Side-chain recognition of a pterin pyrophosphokinase by a nanobody

A tryptophan, set in a loop and followed by a proline, was the most distinctive residue of the site studied here. The target was 2-amino-4-hydroxy-6-hydroxymethyldihydropteridine pyrophosphokinase from Maricaulaceae, an enzyme of folate synthesis, and the binder was a nanobody.

Target sequence: MSIYIAFGSNQALGNIQPAGLLCEAARTLNASGVALRARSSLWRSPAWPDPQDPAYVNAVARVETAKAPAELLDCLHAIEAQLGRARAHRNAPRTLDLDIIDFDGLLSDGMPGPVLPHPRASQRAFVLLPLREIAPDWIHPATGQGIDRLVGALAPGDVAATKIIGPFGETR

Starting nanobody: EVQLVESGGGLVQTGDSLRLSCAASGSKFEFEAVAWFRQAPGKQRELVARVRVGSDPKYADFAKVRFTISRDTAKQTVYLQMSSLRPEDTAVYYCAVGLRWDEYWGQGTQVTVSS

All structures and binding effects were computed with a model, and none was measured. Each variant was built on and compared with the best design so far, called the reference. Numbering is sequential along each chain and follows no antibody scheme. Edited residues are always the binder's, and the residues they contact are the target's.

The first variant was Glu30Ser + Arg52Leu + Glu103Pro. Glu30 in CDR1 had no stable contact, Arg52 in CDR2 hydrogen-bonded to the backbone of target Trp48, and Glu103 in CDR3 both hydrogen-bonded to and lay against that tryptophan. Predicted binding was weaker. Ser30 remained free, Leu52 only grazed target Pro49 and Asp53, and Pro103 rested on Trp48 and Arg124. Losing the hydrogen bonds to Trp48 may have mattered, though no edit was isolated.

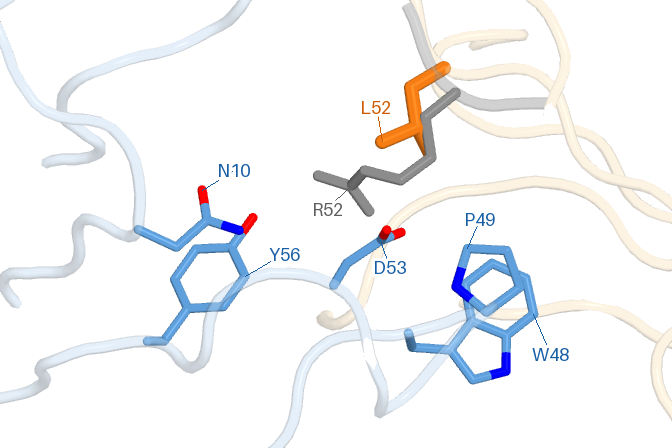
Arg52Leu near target Trp48, Pro49 and Asp53, with the old side chain gray, the new one orange and target residues blue. Dashes in these pictures mark polar contacts in a single prediction; a bond that most other predictions lack is treated as absent in the text.

In Val34Ile + Val53Asp, the CDR1 valine had no lasting contact, while the CDR2 valine leaned on target Asn91. Predicted affinity was essentially unchanged, and the starting design remained the reference. Ile34 also made no contact, and the aspartate merely brushed Asn91, Ala92 and Pro93, suggesting that little depended on this packing.

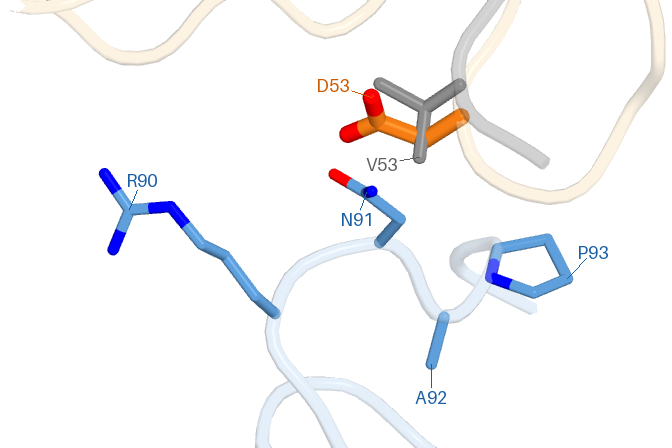
Val53Asp beside target Arg90, Asn91, Ala92 and Pro93.

Glu30Ser + Trp101Phe paired the unengaged glutamate with a heavily engaged CDR3 residue. Trp101 sat among target Ala6, Asp99, His118, Ala121, Phe126 and Val127, hydrogen-bonding to Asp99 and, through its backbone, to Arg124. The variant was predicted to bind better and became the reference. Ser30 touched nothing, whereas Phe101 gave up the Asp99 hydrogen bond but reached the strand residues Phe7, Gly8, Asp97 and Leu98. Binder Glu32 also gained a hydrogen bond to the backbone of target Arg94. The smaller ring may have fitted the pocket more closely, although the two edits shared the result.

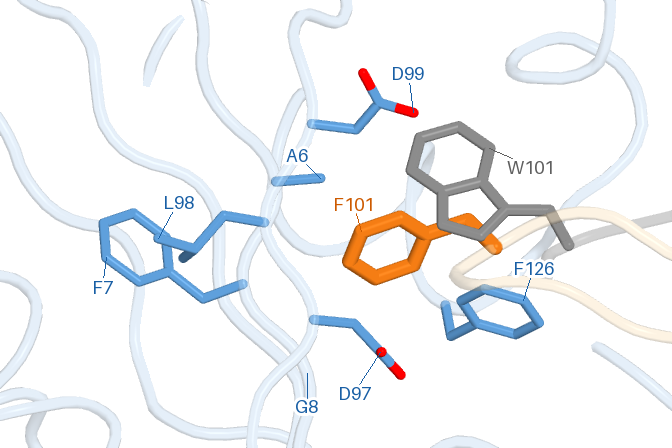
Trp101Phe among target Ala6, Phe7, Gly8, Asp97, Leu98, Asp99 and Phe126.

Arg52Trp replaced an arginine that now only skimmed target Asn10, Gln11, Trp48 and Asp53. The modelled interface deteriorated sharply. Trp52 hydrogen-bonded to target Asp53, but binder Glu32 lost its backbone bond to Arg94 and Phe101 lost contact with Leu98. The rigid indole probably shifted the binder away from better contacts.

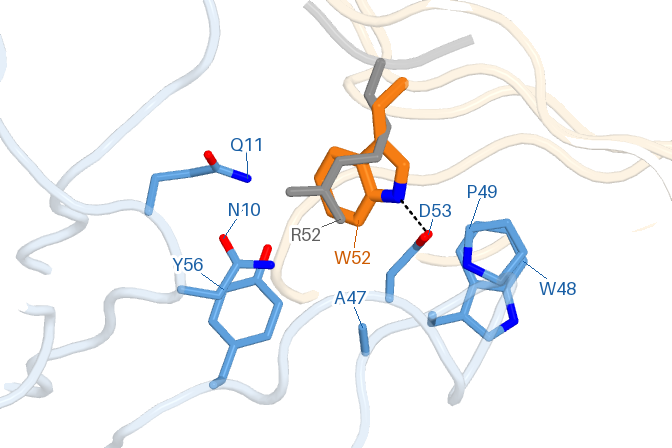
Arg52Trp near target Asn10, Gln11, Trp48 and Asp53.

Next came Glu32Gln + Gly54Tyr + Asp102Asn. Glu32 formed salt bridges with target Arg85 and Arg94, Gly54 in CDR2 made a backbone hydrogen bond with Asn91, and Asp102 in CDR3 lay against Arg120, near the like charge of Asp99. The result was a large predicted loss. Gln32 kept the Arg94 backbone bond without the salt bridges, Tyr54 exchanged its hydrogen bond for packing on Ala92 and Pro93, and Asn102 hydrogen-bonded to Asp99, His118 and Arg120. Binder Leu47 and Val53 lost contacts too. The new bonds apparently did not compensate, but no single cause could be assigned.

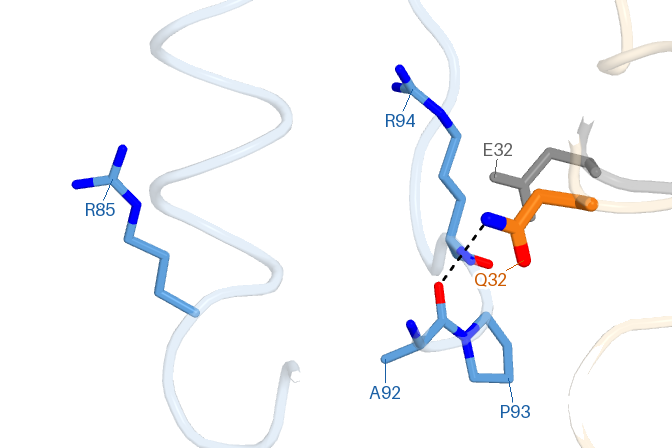
Glu32Gln beside target Arg85, Ala92, Pro93 and Arg94.

Glu32Tyr + Ala33Asn + Val97Trp altered the salt-bridging glutamate, a CDR1 alanine resting on target Pro49, and a CDR3 valine in slight contact with Trp48. Predicted affinity fell steeply. The model could not place this binder reliably, so its contacts were unknown; three larger side chains may have been too much to accommodate.

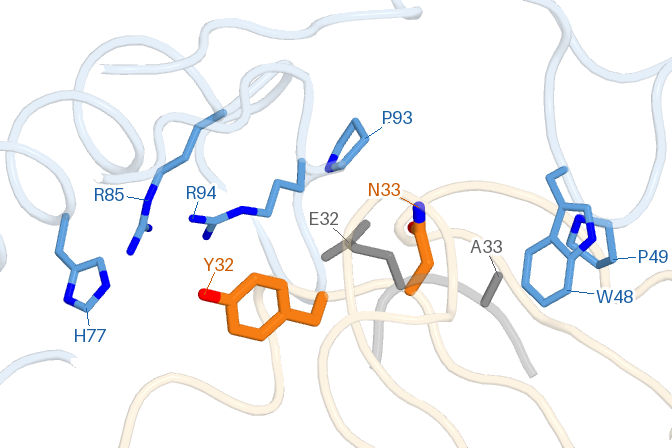
Glu32Tyr and Ala33Asn with target Trp48, Pro49, Arg85 and Arg94.

Gly98Ser added a side chain to a CDR3 position that lay just within reach of target Trp48. This variant was predicted to bind worse. Ser98 pressed against the tryptophan, while binder Val53 lost contact with Asn91. Space may have been tight, or the loop may have needed glycine's backbone freedom.

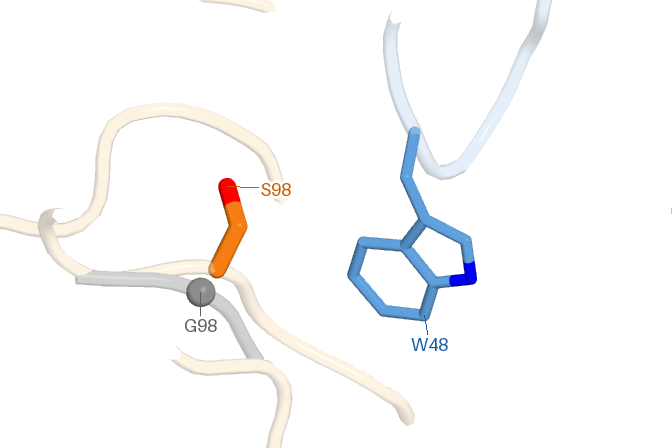
Gly98Ser beside target Trp48.

In Val53Asp + Tyr104Glu, the valine had rested on target Asn91 and Pro93, and the CDR3 tyrosine on Arg120. Predicted binding was much weaker. Glu104 formed a salt bridge with Arg120, but the aspartate made only glancing contacts, Phe101 lost Leu98, and Glu32 approached the like-charged Asp97. Since Val53Asp had been tolerated earlier, removal of the aromatic ring was the likelier cause.

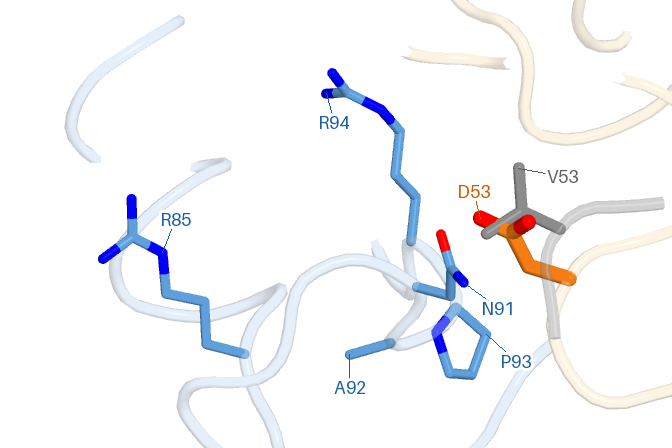
Val53Asp near target Arg85, Asn91, Pro93 and Arg94.

Gly98Asp returned to the glycine at the edge of target Trp48. The predicted loss was large. Asp98 lay against the indole, and binder Arg100 lost its packing on Asp97. As with serine, crowding or backbone strain was plausible, here perhaps compounded by burying a charge.

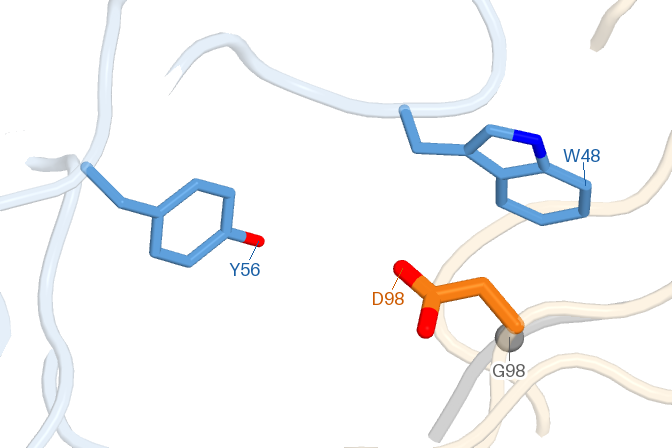
Gly98Asp with target Trp48 and Tyr56.

Glu32Arg + Arg52Leu + Val53Asp reversed the charge facing target Arg85 and Arg94, removed the loosely engaged arginine, and replaced the valine on Asn91 and Pro93. Predicted affinity rose, and all three edits were carried forward. Arg32 hydrogen-bonded to target Asn10 and Tyr56 while still lying along Arg94, and binder Ala33 gained contact with Trp48. Both new CDR2 residues made only light contact. Arginine's reach may have supplied better partners, although the edits were not separated.

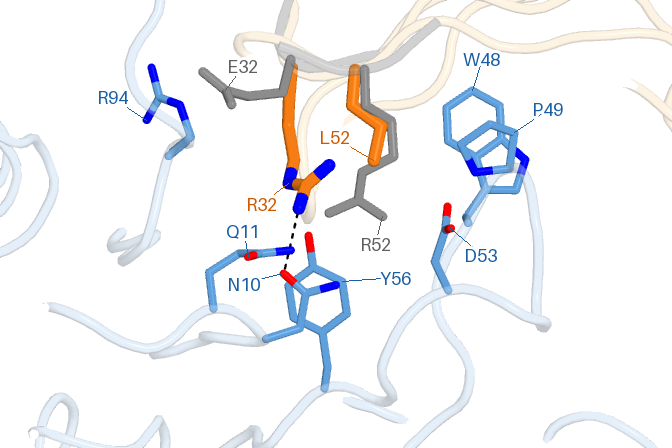
Glu32Arg and Arg52Leu among target Asn10, Trp48, Pro49, Asp53, Tyr56 and Arg94.

Lys28Ile changed a CDR1 residue with no persistent target contact. The modelled interface improved, making this the new reference. Ile28 did not engage the target either. Framework Phe37 gained packing on target Trp48, while Gly54 lost its bond to Asn91. The contacts did not explain the gain, which was presumably indirect.

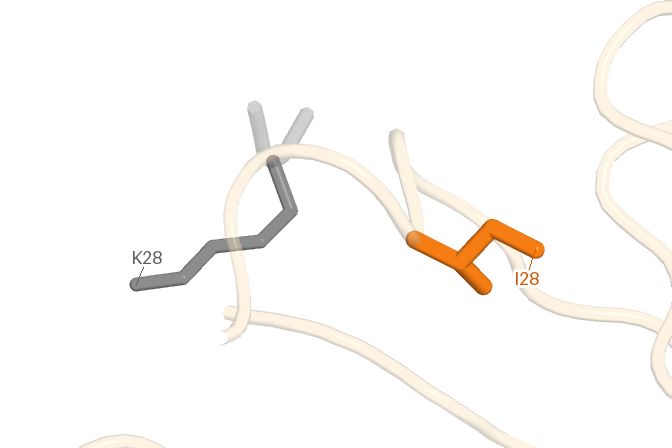
Lys28Ile, with the old binder laid onto the new pose and no target residue close enough to be drawn.

Ala35Val + Asp102Glu enlarged a CDR1 residue on target Pro49 and an aspartate that now formed a salt bridge with Arg120. Predicted binding weakened. Val35 touched both Trp48 and Pro49, but Glu102 lost the salt bridge and stayed near target Asp99. Binder Glu1 and Tyr104 also lost their bonds to Arg120. The longer acid may have upset this network, though the valine could have contributed.

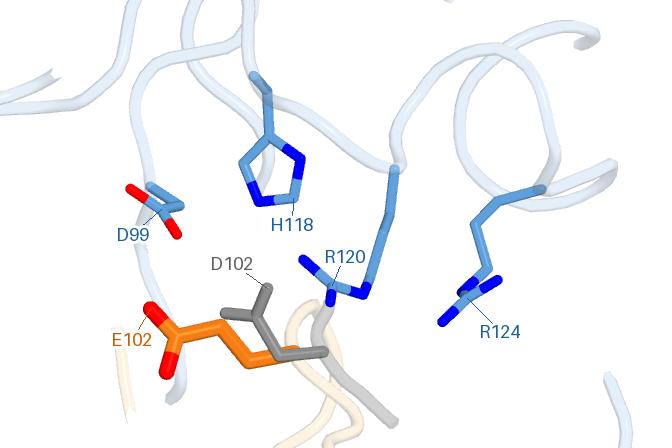
Asp102Glu near target Asp99, His118, Arg120 and Arg124.

In Glu103Leu + Tyr104Asp, the glutamate had hydrogen-bonded to target Trp48 and paired with Arg124, while the tyrosine had lain against and hydrogen-bonded to Arg120. The variant was predicted to bind far worse. No dependable pose emerged, perhaps because two adjacent anchors were removed together.

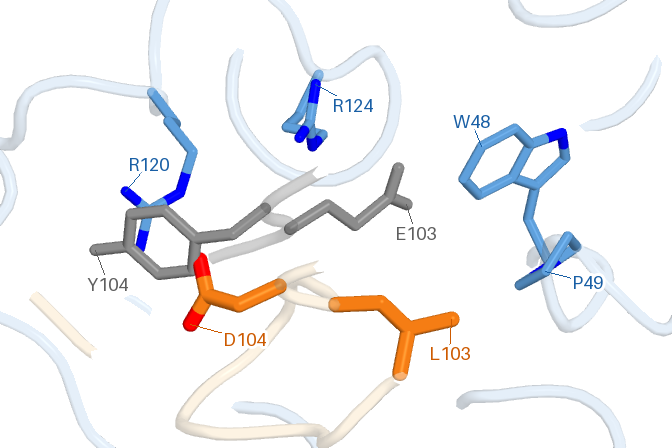
Glu103Leu and Tyr104Asp with target Trp48, Pro49, Arg120 and Arg124.

Phe101Trp restored the original residue where phenylalanine contacted target Ala6, Phe7, Asp97, Leu98, Asp99, Ala121, Phe126 and Val127. Predicted affinity fell markedly. Trp101 kept most of these neighbours but exchanged Leu98 for His118, and binder Phe37, Leu99 and Arg100 lost contacts with Trp48, Arg94 and Pro46, respectively. This isolated edit supported the inference that the pocket suited the smaller ring, with the larger one disturbing the surrounding fit.

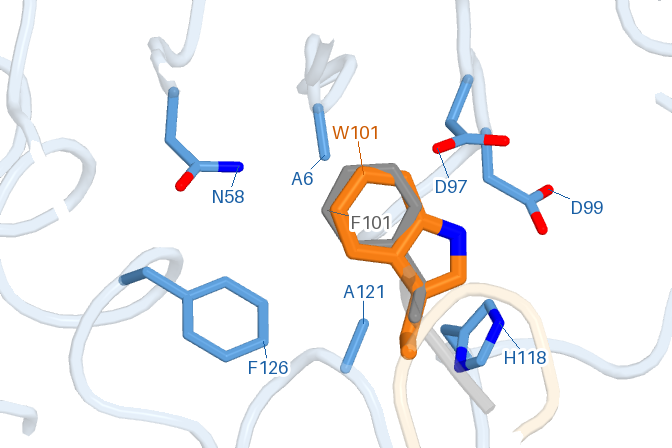
Phe101Trp among target Ala6, Asp97, Asp99, His118, Ala121 and Phe126.

Arg32Gln shortened and neutralized the side chain bonded to target Asn10 and Tyr56. A predicted loss followed. Gln32 remained on Arg94 but hydrogen-bonded to Asp97 instead. Binder Ala33 lost Trp48, Leu99 lost Arg94, and Arg100 moved from Ser45 toward His77 and Glu80. Arginine's length and hydrogen-bonding tip probably helped hold the neighbouring loops in place.

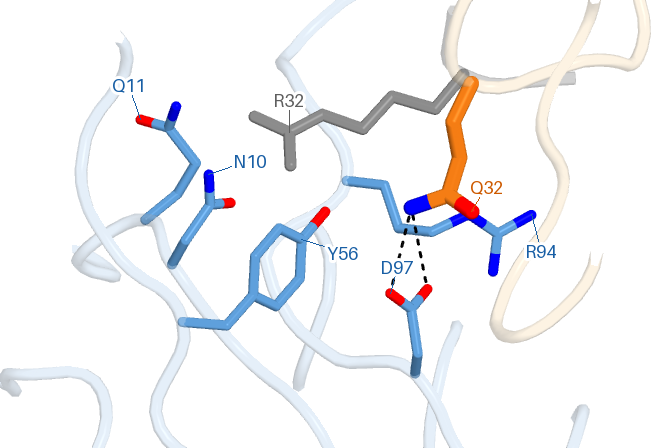
Arg32Gln near target Asn10, Gln11, Tyr56, Arg94 and Asp97.

The best design overall carried Lys28Ile + Glu30Ser + Glu32Arg + Arg52Leu + Val53Asp + Trp101Phe. It was predicted to bind far better than the start, and its interface was modelled with confidence.

Final nanobody: EVQLVESGGGLVQTGDSLRLSCAASGSIFSFRAVAWFRQAPGKQRELVARVLDGSDPKYADFAKVRFTISRDTAKQTVYLQMSSLRPEDTAVYYCAVGLRFDEYWGQGTQVTVSS

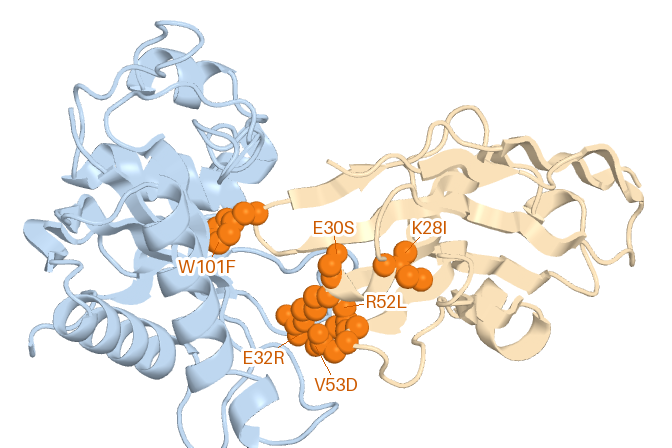
The final complex, with the target pale blue, the binder pale orange and side chains differing from the start as orange spheres.

For this target, the predictions favored phenylalanine at binder position 101, in the pocket by target Ala6, Leu98 and Phe126, and arginine at 32, reaching Asn10 and Tyr56. They favored surrounding target Trp48 and Pro49 with the binder's small Ala33, Ala35, Ala96 and Gly98, backed by framework Phe37, Leu47 and Trp105. The preferred designs kept Asp102 and aromatic Tyr104 against target Arg120, and Glu103 between Trp48 and Arg124. Binder Arg100 bonded to target Ser45 and Asn58, and Arg50 and Lys58 met the loop acids Asp50 and Asp53, although these positions were never varied. The predictions argued against tryptophan at 52 or 101, serine or aspartate at 98, glutamine in place of Arg32 and, less certainly, an acid in place of Tyr104.